Student: The target is a PAS fold-containing protein from Cytophagales: MEVNAQQQLLKLLPLFHRSPVAMARVDAQGFIHQLNPKAVQLMMPMVAHLGLSGDNLLDTLTGFLPSVGRAVTNFKPEFGMIIEQEPYRIRLMIDSTLIERQFSLTVEKISSDSLLIFFEDLTDLLTKVNLLHQRS

The starting binder is a nanobody: QVQLVESGGGMVQPGGSLRLSCAASGFTFSDEDMSWVRRAPGKGPEWVSYIFAIDDTKIYADSVKGRFTISRDNAKNTLYLQMNSLKPEDTALYYCARFANEGDRLRKYWGQGTQVTVSS

A model of the two together, with the target as the first chain:
Amino acid sequence: MEVNAQQQLLKLLPLFHRSPVAMARVDAQGFIHQLNPKAVQLMMPMVAHLGLSGDNLLDTLTGFLPSVGRAVTNFKPEFGMIIEQEPYRIRLMIDSTLIERQFSLTVEKISSDSLLIFFEDLTDLLTKVNLLHQRS
Amino acid sequence: QVQLVESGGGMVQPGGSLRLSCAASGFTFSDEDMSWVRRAPGKGPEWVSYIFAIDDTKIYADSVKGRFTISRDNAKNTLYLQMNSLKPEDTALYYCARFANEGDRLRKYWGQGTQVTVSS
């Protein structure tokens, strides 16, 4: 039973690791337990902009989006969706240029001490949608 | 015990190159994600690069992308950072960082650092 469960987990790791959606599991204080590569890639410029250590994803997200911190703190149930695919705008200084990015953020409490966080950079998609609306 | 020892820092002129090394011991190096982090004067820590153990996926901060290359040699338990086209703003104390699964939390460990100074 234990060996078969470990084999199943190993089969799932590439799906998590290769996902184009940033995924993280954190504890109730926001300290990171698991990250996939997309999450690391998106998090690095945020951490750099804020000057944070990068071991706490909630602190990083709250630094740009204080409402995220409040939503998590105010959510009292033992489990449930705290934020569901809400769009947010973030401004980052990259190579001396202020760049605006738009993210979709999902935060779900799955136990008293565990949150799932999904985030996706929507900037390119929204640019394409705007171009489609301007066609004619 | 876990040890991370960075080396290869020094003084270099703008446009120059350095190769940093991080010798690791006390854990199974090949199983663990590794990273380079730097701390410049007047700034907090900044992730420079990250390498995943499972498939050697490499991620870079935008400020170093195209100039720096992270690599690992699992046979030598050594992490490397090749730094090319160095700029004065790359001046920092560079740390090798280990991202370990301890219990259920990803924990960061780092060594004492190696100083890189880019100046005329």

Where do they meet?

Tutor: Numbering each chain sequentially, without an antibody scheme, the binder's CDR2 loop and framework Trp47 cover a largely helical target surface including His17, Pro37, Val40 and Met44. CDR3 lies along target Phe31, Ile32 and His33 and reaches Ser53. All structures and binding outcomes here are computed predictions, not measurements.

Student: Binder Phe99, in CDR3, has no steady target contact. Would phenylalanine 99 to histidine tighten or loosen the grip?

Tutor: Tighten it, by prediction, so this candidate becomes the parent sequence. His99 has no steady partner either, so the contacts don't explain the gain.

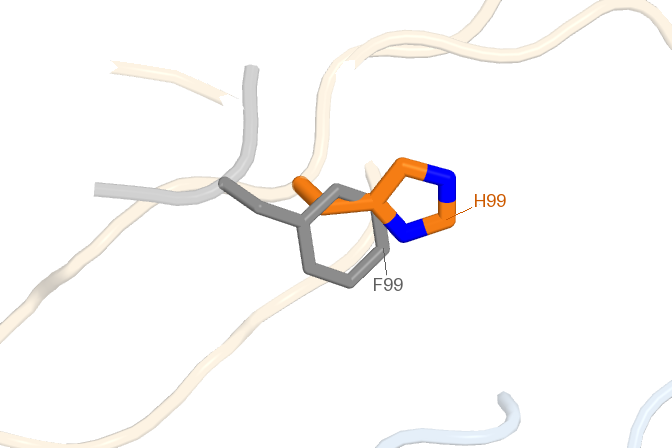
Phenylalanine 99 to histidine, with the old side chain gray and the new one orange; target residues, blue in close-ups, are too distant to appear. These views use one predicted model apiece and draw its polar contacts as dashes; some don't hold up in repeat predictions, and the text doesn't count them.

Student: Binder Phe52, in CDR2, rests against target His17, Asn36, Pro37 and Val40. If we change phenylalanine 52 to leucine, do we lose affinity?

Tutor: Yes, predicted affinity falls sharply, and Phe52 stays. The candidate has no reliable bound position. Leucine is also hydrophobic, but probably cannot cover this patch as a broad, flat ring does.

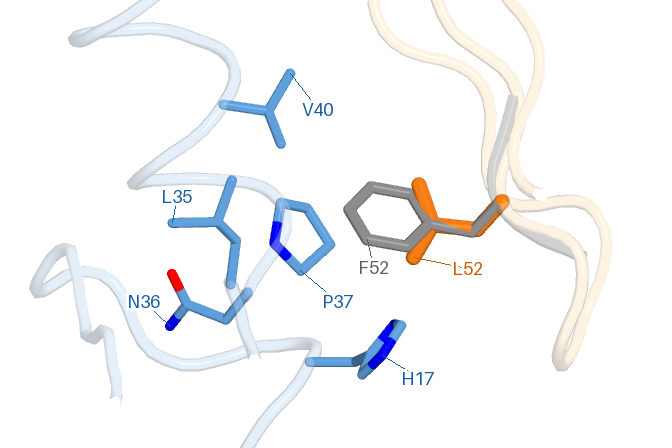
Phenylalanine 52 to leucine, overlaid on the parent pose beside target His17, Asn36, Pro37 and Val40.

Student: Binder Leu106, in CDR3, touches target Ile32, and their backbones share a hydrogen bond. Is leucine 106 to phenylalanine predicted to give the better binder?

Tutor: No, it is predicted comparable, so we keep leucine. Phe106 only grazes target Asp55, and binder Asp104 loses a salt bridge to target Arg25 and a hydrogen bond to His33. Those contacts may contribute little overall.

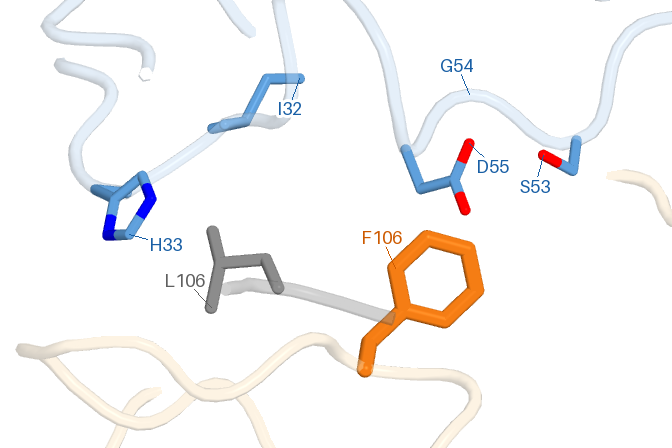
Leucine 106 to phenylalanine, with target Ile32, His33, Ser53, Gly54 and Asp55.

Student: Back at the binder's ring against target His17, Asn36, Pro37 and Val40, would phenylalanine 52 to glutamine hurt the grip?

Tutor: Yes, it is expected to weaken binding greatly, and the parent sequence stands. No convincing complex emerges. A flexible, polar amide is probably a poor match for the nonpolar surfaces of proline and valine.

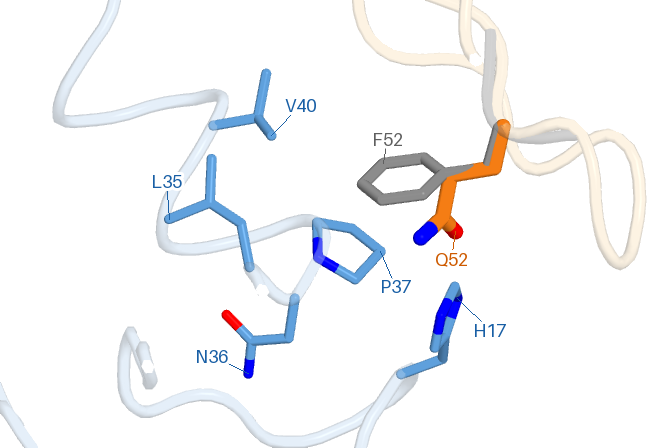
Phenylalanine 52 to glutamine, overlaid on the parent pose beside target His17, Asn36, Pro37 and Val40.

Student: Suppose we change the binder's histidine 99 to tyrosine, where histidine has no steady target partner. Would that be an upgrade?

Tutor: No, a predicted downgrade, so His99 stays. Tyrosine makes no lasting contact either. Since histidine outranks both larger rings, it may suit the loop's own conformation better, though the contacts cannot tell us.

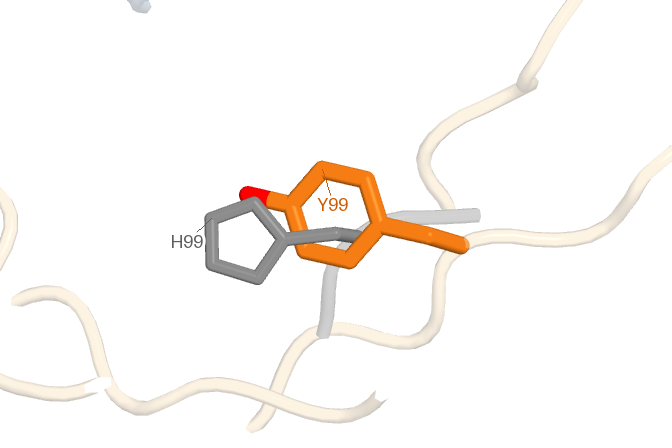
Histidine 99 to tyrosine, with no target residue near enough to draw.

Student: Binder Leu106 holds target Ile32 through packing and a backbone hydrogen bond. Would leucine 106 to histidine tighten or loosen the grip?

Tutor: Likely neither, according to the prediction, and leucine remains. His106 has no steady contact, and the binder shifts: its Asp104 lets go of target Arg25 and His33, while its Tyr50 picks up target Met44. The new packing may offset the losses, or this stretch of CDR3 may simply be forgiving.

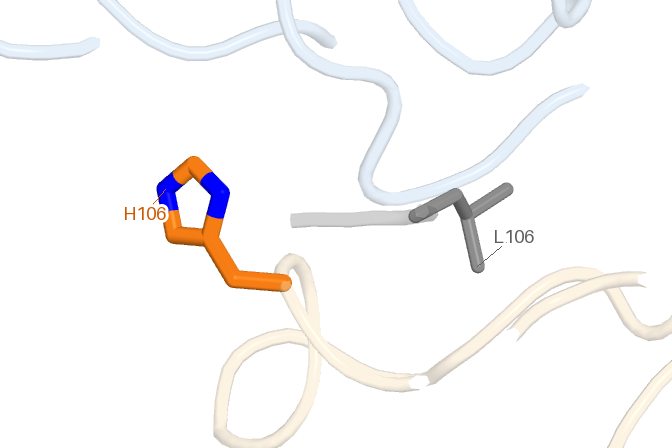
Leucine 106 to histidine, with the parent overlaid on the candidate's pose and no target residue near enough to draw.

Student: Binder Tyr50, in CDR2, leans on target Val40. If we change tyrosine 50 to alanine, do we lose affinity?

Tutor: Yes, computed affinity drops steeply, so Tyr50 stays. Ala50 has no steady contact, and binder Phe52 loses target Asn36. New contacts from binder Ile54 to target His17 and binder Tyr60 to target Gln41 don't compensate. The tyrosine ring plausibly both covers Val40 and helps position Phe52.

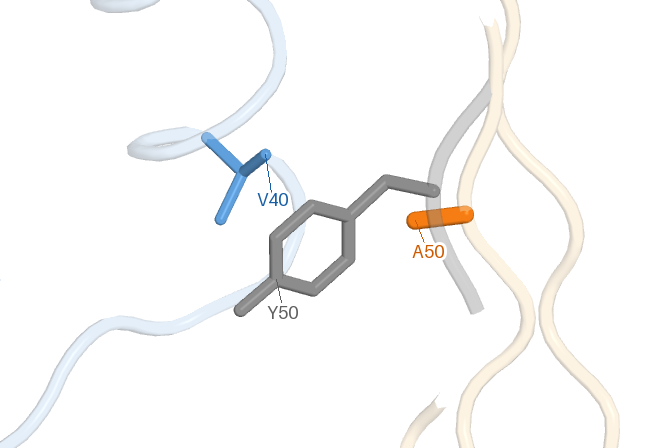
Tyrosine 50 to alanine, beside target Val40.

Student: Binder Asp55, in CDR2, touches target His17 and hydrogen-bonds to it. Is aspartate 55 to glutamate predicted to give the better binder?

Tutor: Yes, predicted better, and it joins His99 in the parent sequence. Glu55 trades His17 for a salt bridge with target Arg18, probably because the extra methylene lets its negative charge reach the arginine. Binder Trp47 gains target Val47 and binder Ile54 gains His17, while binder Ile59 loses target Pro37.

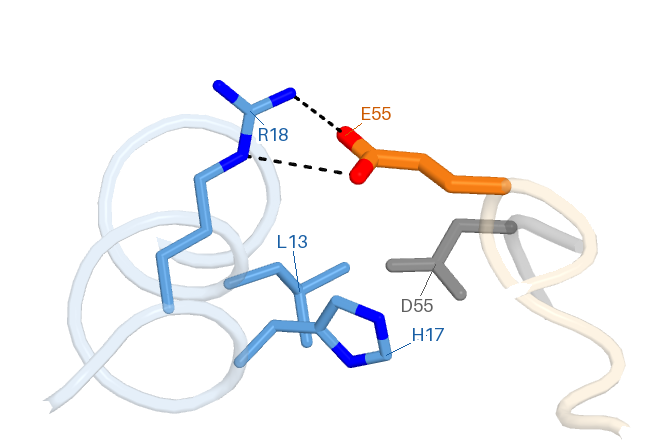
Aspartate 55 to glutamate, with target Leu13, His17 and Arg18.

Student: Binder Lys108, in CDR3, hydrogen-bonds to the backbone of target Ser53. Would lysine 108 to glutamine hurt the grip?

Tutor: No, it improves the modelled grip, and the substitution is carried forward. Gln108 keeps that bond. In the binder's framework, Glu46 now meets target Ala48, and Trp47 exchanges target Val47 for Val40 and Gly54. Binder Asp104 loses its packing against target His33, and binder Arg105 its salt bridge to target Asp27. A shorter, neutral hydrogen-bond donor may let the framework settle more snugly.

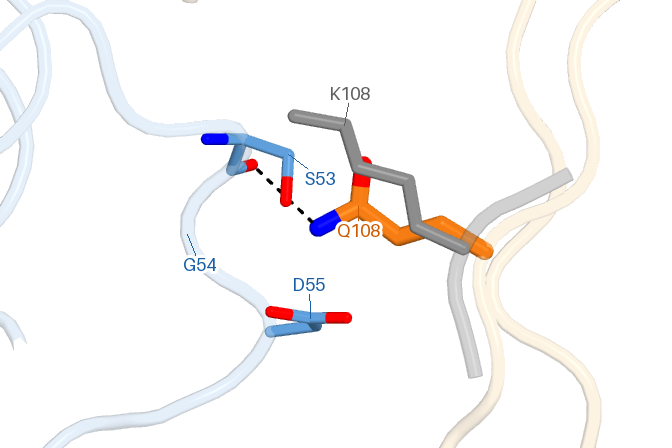
Lysine 108 to glutamine, with target Ser53, Gly54 and Asp55.

Student: In this parent sequence, Phe52 still contacts target His17, Asn36, Pro37 and Val40. Suppose we change phenylalanine 52 to leucine here. Is that an upgrade?

Tutor: No, a large predicted downgrade, so it is set aside. Again the binder cannot be placed reliably, which suggests that the gains elsewhere don't replace the ring.

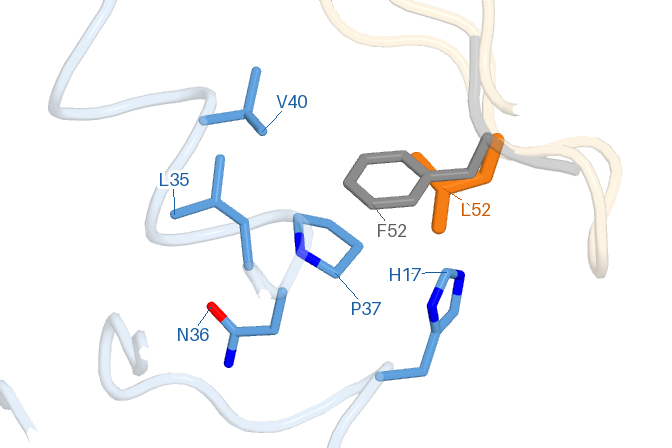
Phenylalanine 52 to leucine, overlaid on the updated parent pose beside target His17, Asn36, Pro37 and Val40.

Student: Binder Asp56, in CDR2, has no steady target contact. Would aspartate 56 to glycine tighten or loosen the grip?

Tutor: Neither is expected, and Asp56 remains. Glycine also lacks a partner, although binder Asp104 regains packing against target His33. The side chain at 56 seems to add little.

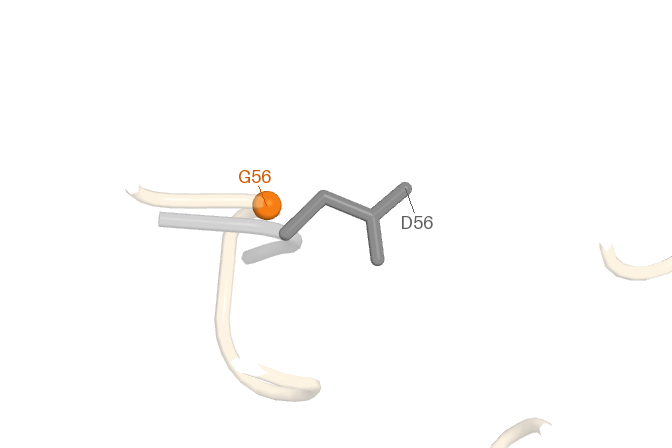
Aspartate 56 to glycine, with no target residue near enough to draw.

Student: Binder Asp104, in CDR3, forms a salt bridge with target Arg25 and hydrogen-bonds to His33 through both side chain and backbone. If we change aspartate 104 to glycine, do we lose affinity?

Tutor: No, predicted affinity is kept, though without a gain the parent sequence stands. Gly104 retains only the backbone bond, and binder Leu106 loses packing against target Ile32. Meanwhile binder Arg105 pairs with target Asp27, and binder Gln108 hydrogen-bonds to target Asp55. These polar contacts may stand in for one another.

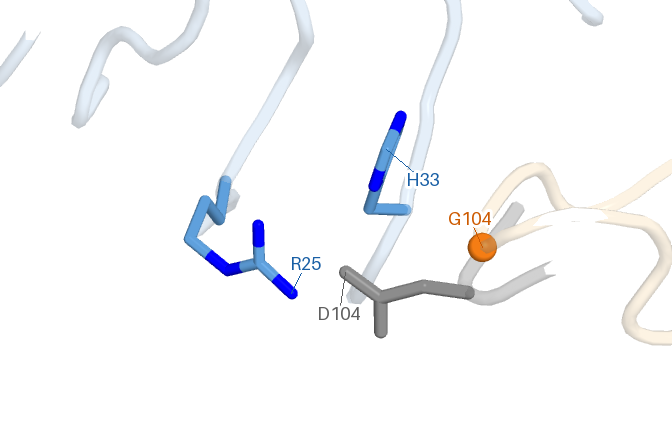
Aspartate 104 to glycine, with target Arg25 and His33.

Student: Binder Leu106 now lies against target Ile32 and His33, with its backbone bond to Ile32. Is leucine 106 to isoleucine predicted to give the better binder?

Tutor: No, the prediction is about level, so leucine stays. Ile106 keeps the backbone bond and the His33 contact. Binder Asp104 trades its Arg25 salt bridge and a His33 hydrogen bond for packing against His33, while binder Arg105 leaves His33 for target Asp27. The exact side chain at 106 appears unimportant.

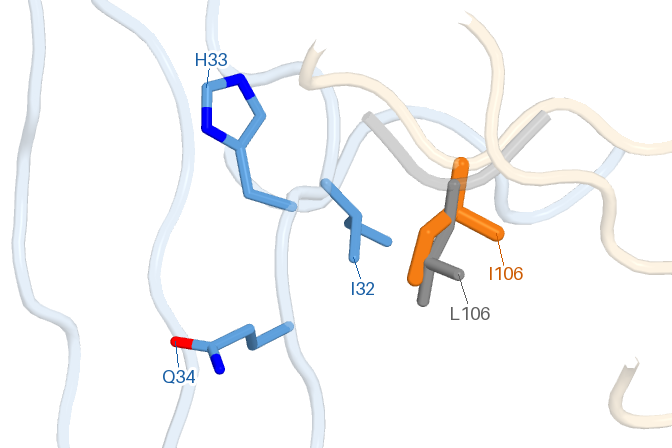
Leucine 106 to isoleucine, with target Ile32, His33 and Gln34.

Student: Would phenylalanine 52 to methionine hurt the grip, given the binder ring's contacts with target His17, Asn36, Pro37 and Val40?

Tutor: Yes, it weakens predicted binding, and Phe52 is retained. Met52 reaches Asn36 and Pro37 but misses His17 and Val40, and some CDR3 contacts rearrange. Its flexible, nonpolar chain may mimic part of the ring, which would explain a milder loss than with leucine or glutamine.

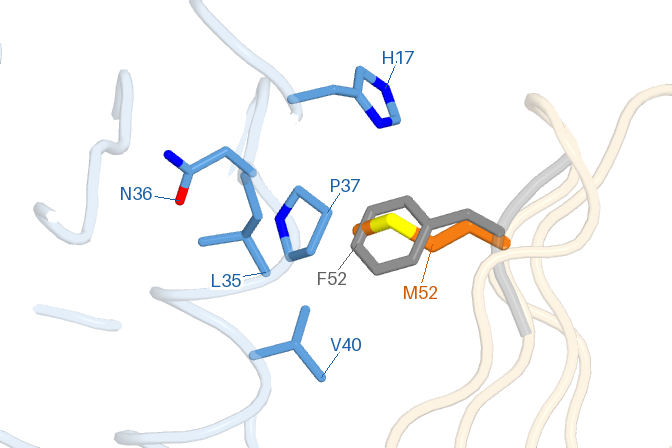
Phenylalanine 52 to methionine, with target His17, Asn36, Pro37 and Val40.

Student: Suppose we change the binder's phenylalanine 52 to tryptophan, against that same patch. Would that be an upgrade?

Tutor: No, a severe computed downgrade, so phenylalanine stays. Trp52 touches the same residues, but binder Ile54 loses its packing and backbone hydrogen bond with target His17, and binder Trp47 loses target Gly54. Despite some added CDR3 contacts, the bulkier ring probably wedges its neighbours away from the target.

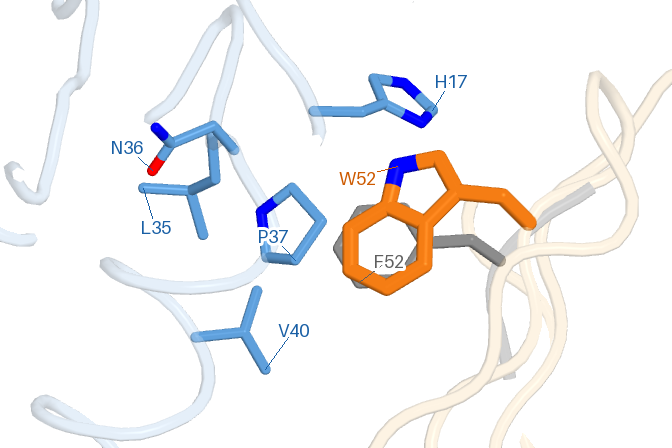
Phenylalanine 52 to tryptophan, with target His17, Asn36, Pro37 and Val40.

Student: Binder Tyr50 still sits against target Val40. Would tyrosine 50 to leucine tighten or loosen the grip?

Tutor: Loosen it greatly, the prediction says, and we keep tyrosine. There is no trustworthy pose to inspect. Taken with alanine, this suggests that nonpolar character alone is insufficient and that tyrosine's reach or shape matters.

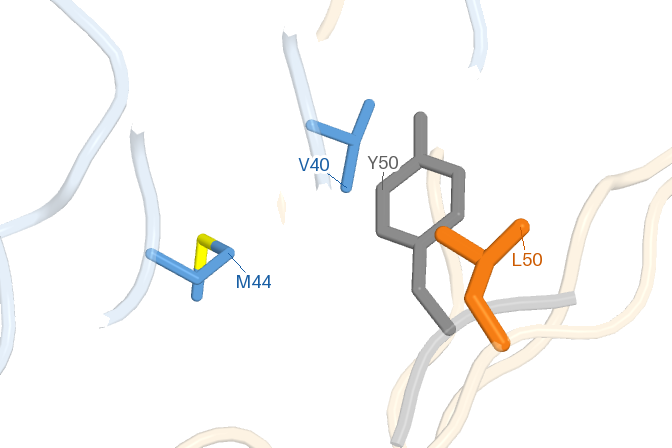
Tyrosine 50 to leucine, with target Val40 and Met44.

Student: Binder Gln108 hydrogen-bonds to the backbone of target Ser53. If we change glutamine 108 to phenylalanine, do we lose affinity?

Tutor: Yes, modelled affinity falls a long way, so Gln108 stays. Phe108 meets target Met44 instead, and the binder shifts. Its Arg105 gains target Asp27, but its Trp47 loses target Gly54 and its Ile54 loses target His17. The ring cannot supply the hydrogen bond, and accommodating it probably disturbs the wider interface.

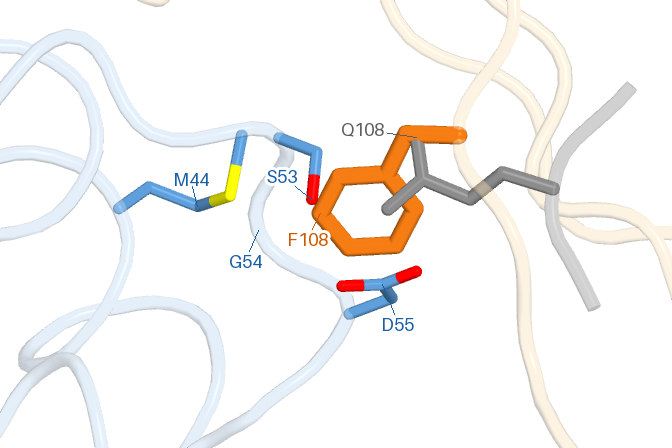
Glutamine 108 to phenylalanine, with target Met44, Ser53, Gly54 and Asp55.

Student: Which candidate is best overall?

Tutor: The one combining phenylalanine 99 to histidine, aspartate 55 to glutamate and lysine 108 to glutamine. It is predicted to bind far better than the start, with a confidently modelled interface.

Its sequence is: QVQLVESGGGMVQPGGSLRLSCAASGFTFSDEDMSWVRRAPGKGPEWVSYIFAIEDTKIYADSVKGRFTISRDNAKNTLYLQMNSLKPEDTALYYCARHANEGDRLRQYWGQGTQVTVSS

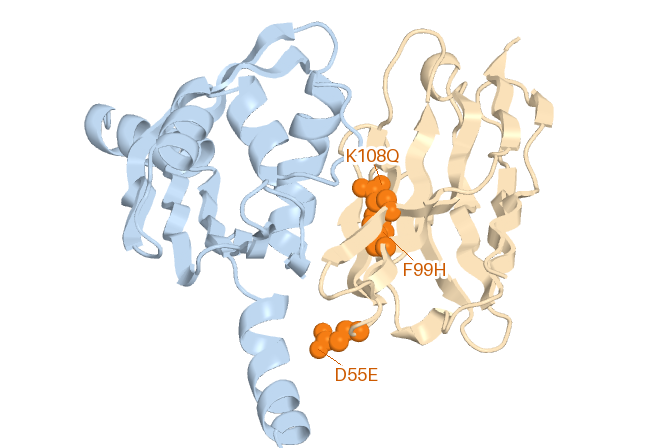
The final complex, with the target pale blue, the binder pale orange and side chains that differ from the start as orange spheres.

Student: What does this target want from a binder?

Tutor: The predictions favor a closely fitted aromatic core: binder Phe52 against target His17, Asn36, Pro37 and Val40, with binder Tyr50 also on Val40. The binder's Trp47, Ile54 and Ile59 add hydrophobic packing around it, though no substitution tests them.

Beyond that core, they favor an acid at binder position 55 long enough to reach target Arg18, glutamine at 108 to bond with the target's Ser53 backbone, and histidine at 99, for unclear reasons. Binder positions 56, 104 and 106 tolerate the substitutions tried, so a visible contact is not always a needed one.

To preserve predicted binding, avoid smaller, polar or bulkier replacements for the binder's Phe52, alanine or leucine at 50, phenylalanine or tyrosine at 99, and phenylalanine in place of the hydrogen-bond donor at 108.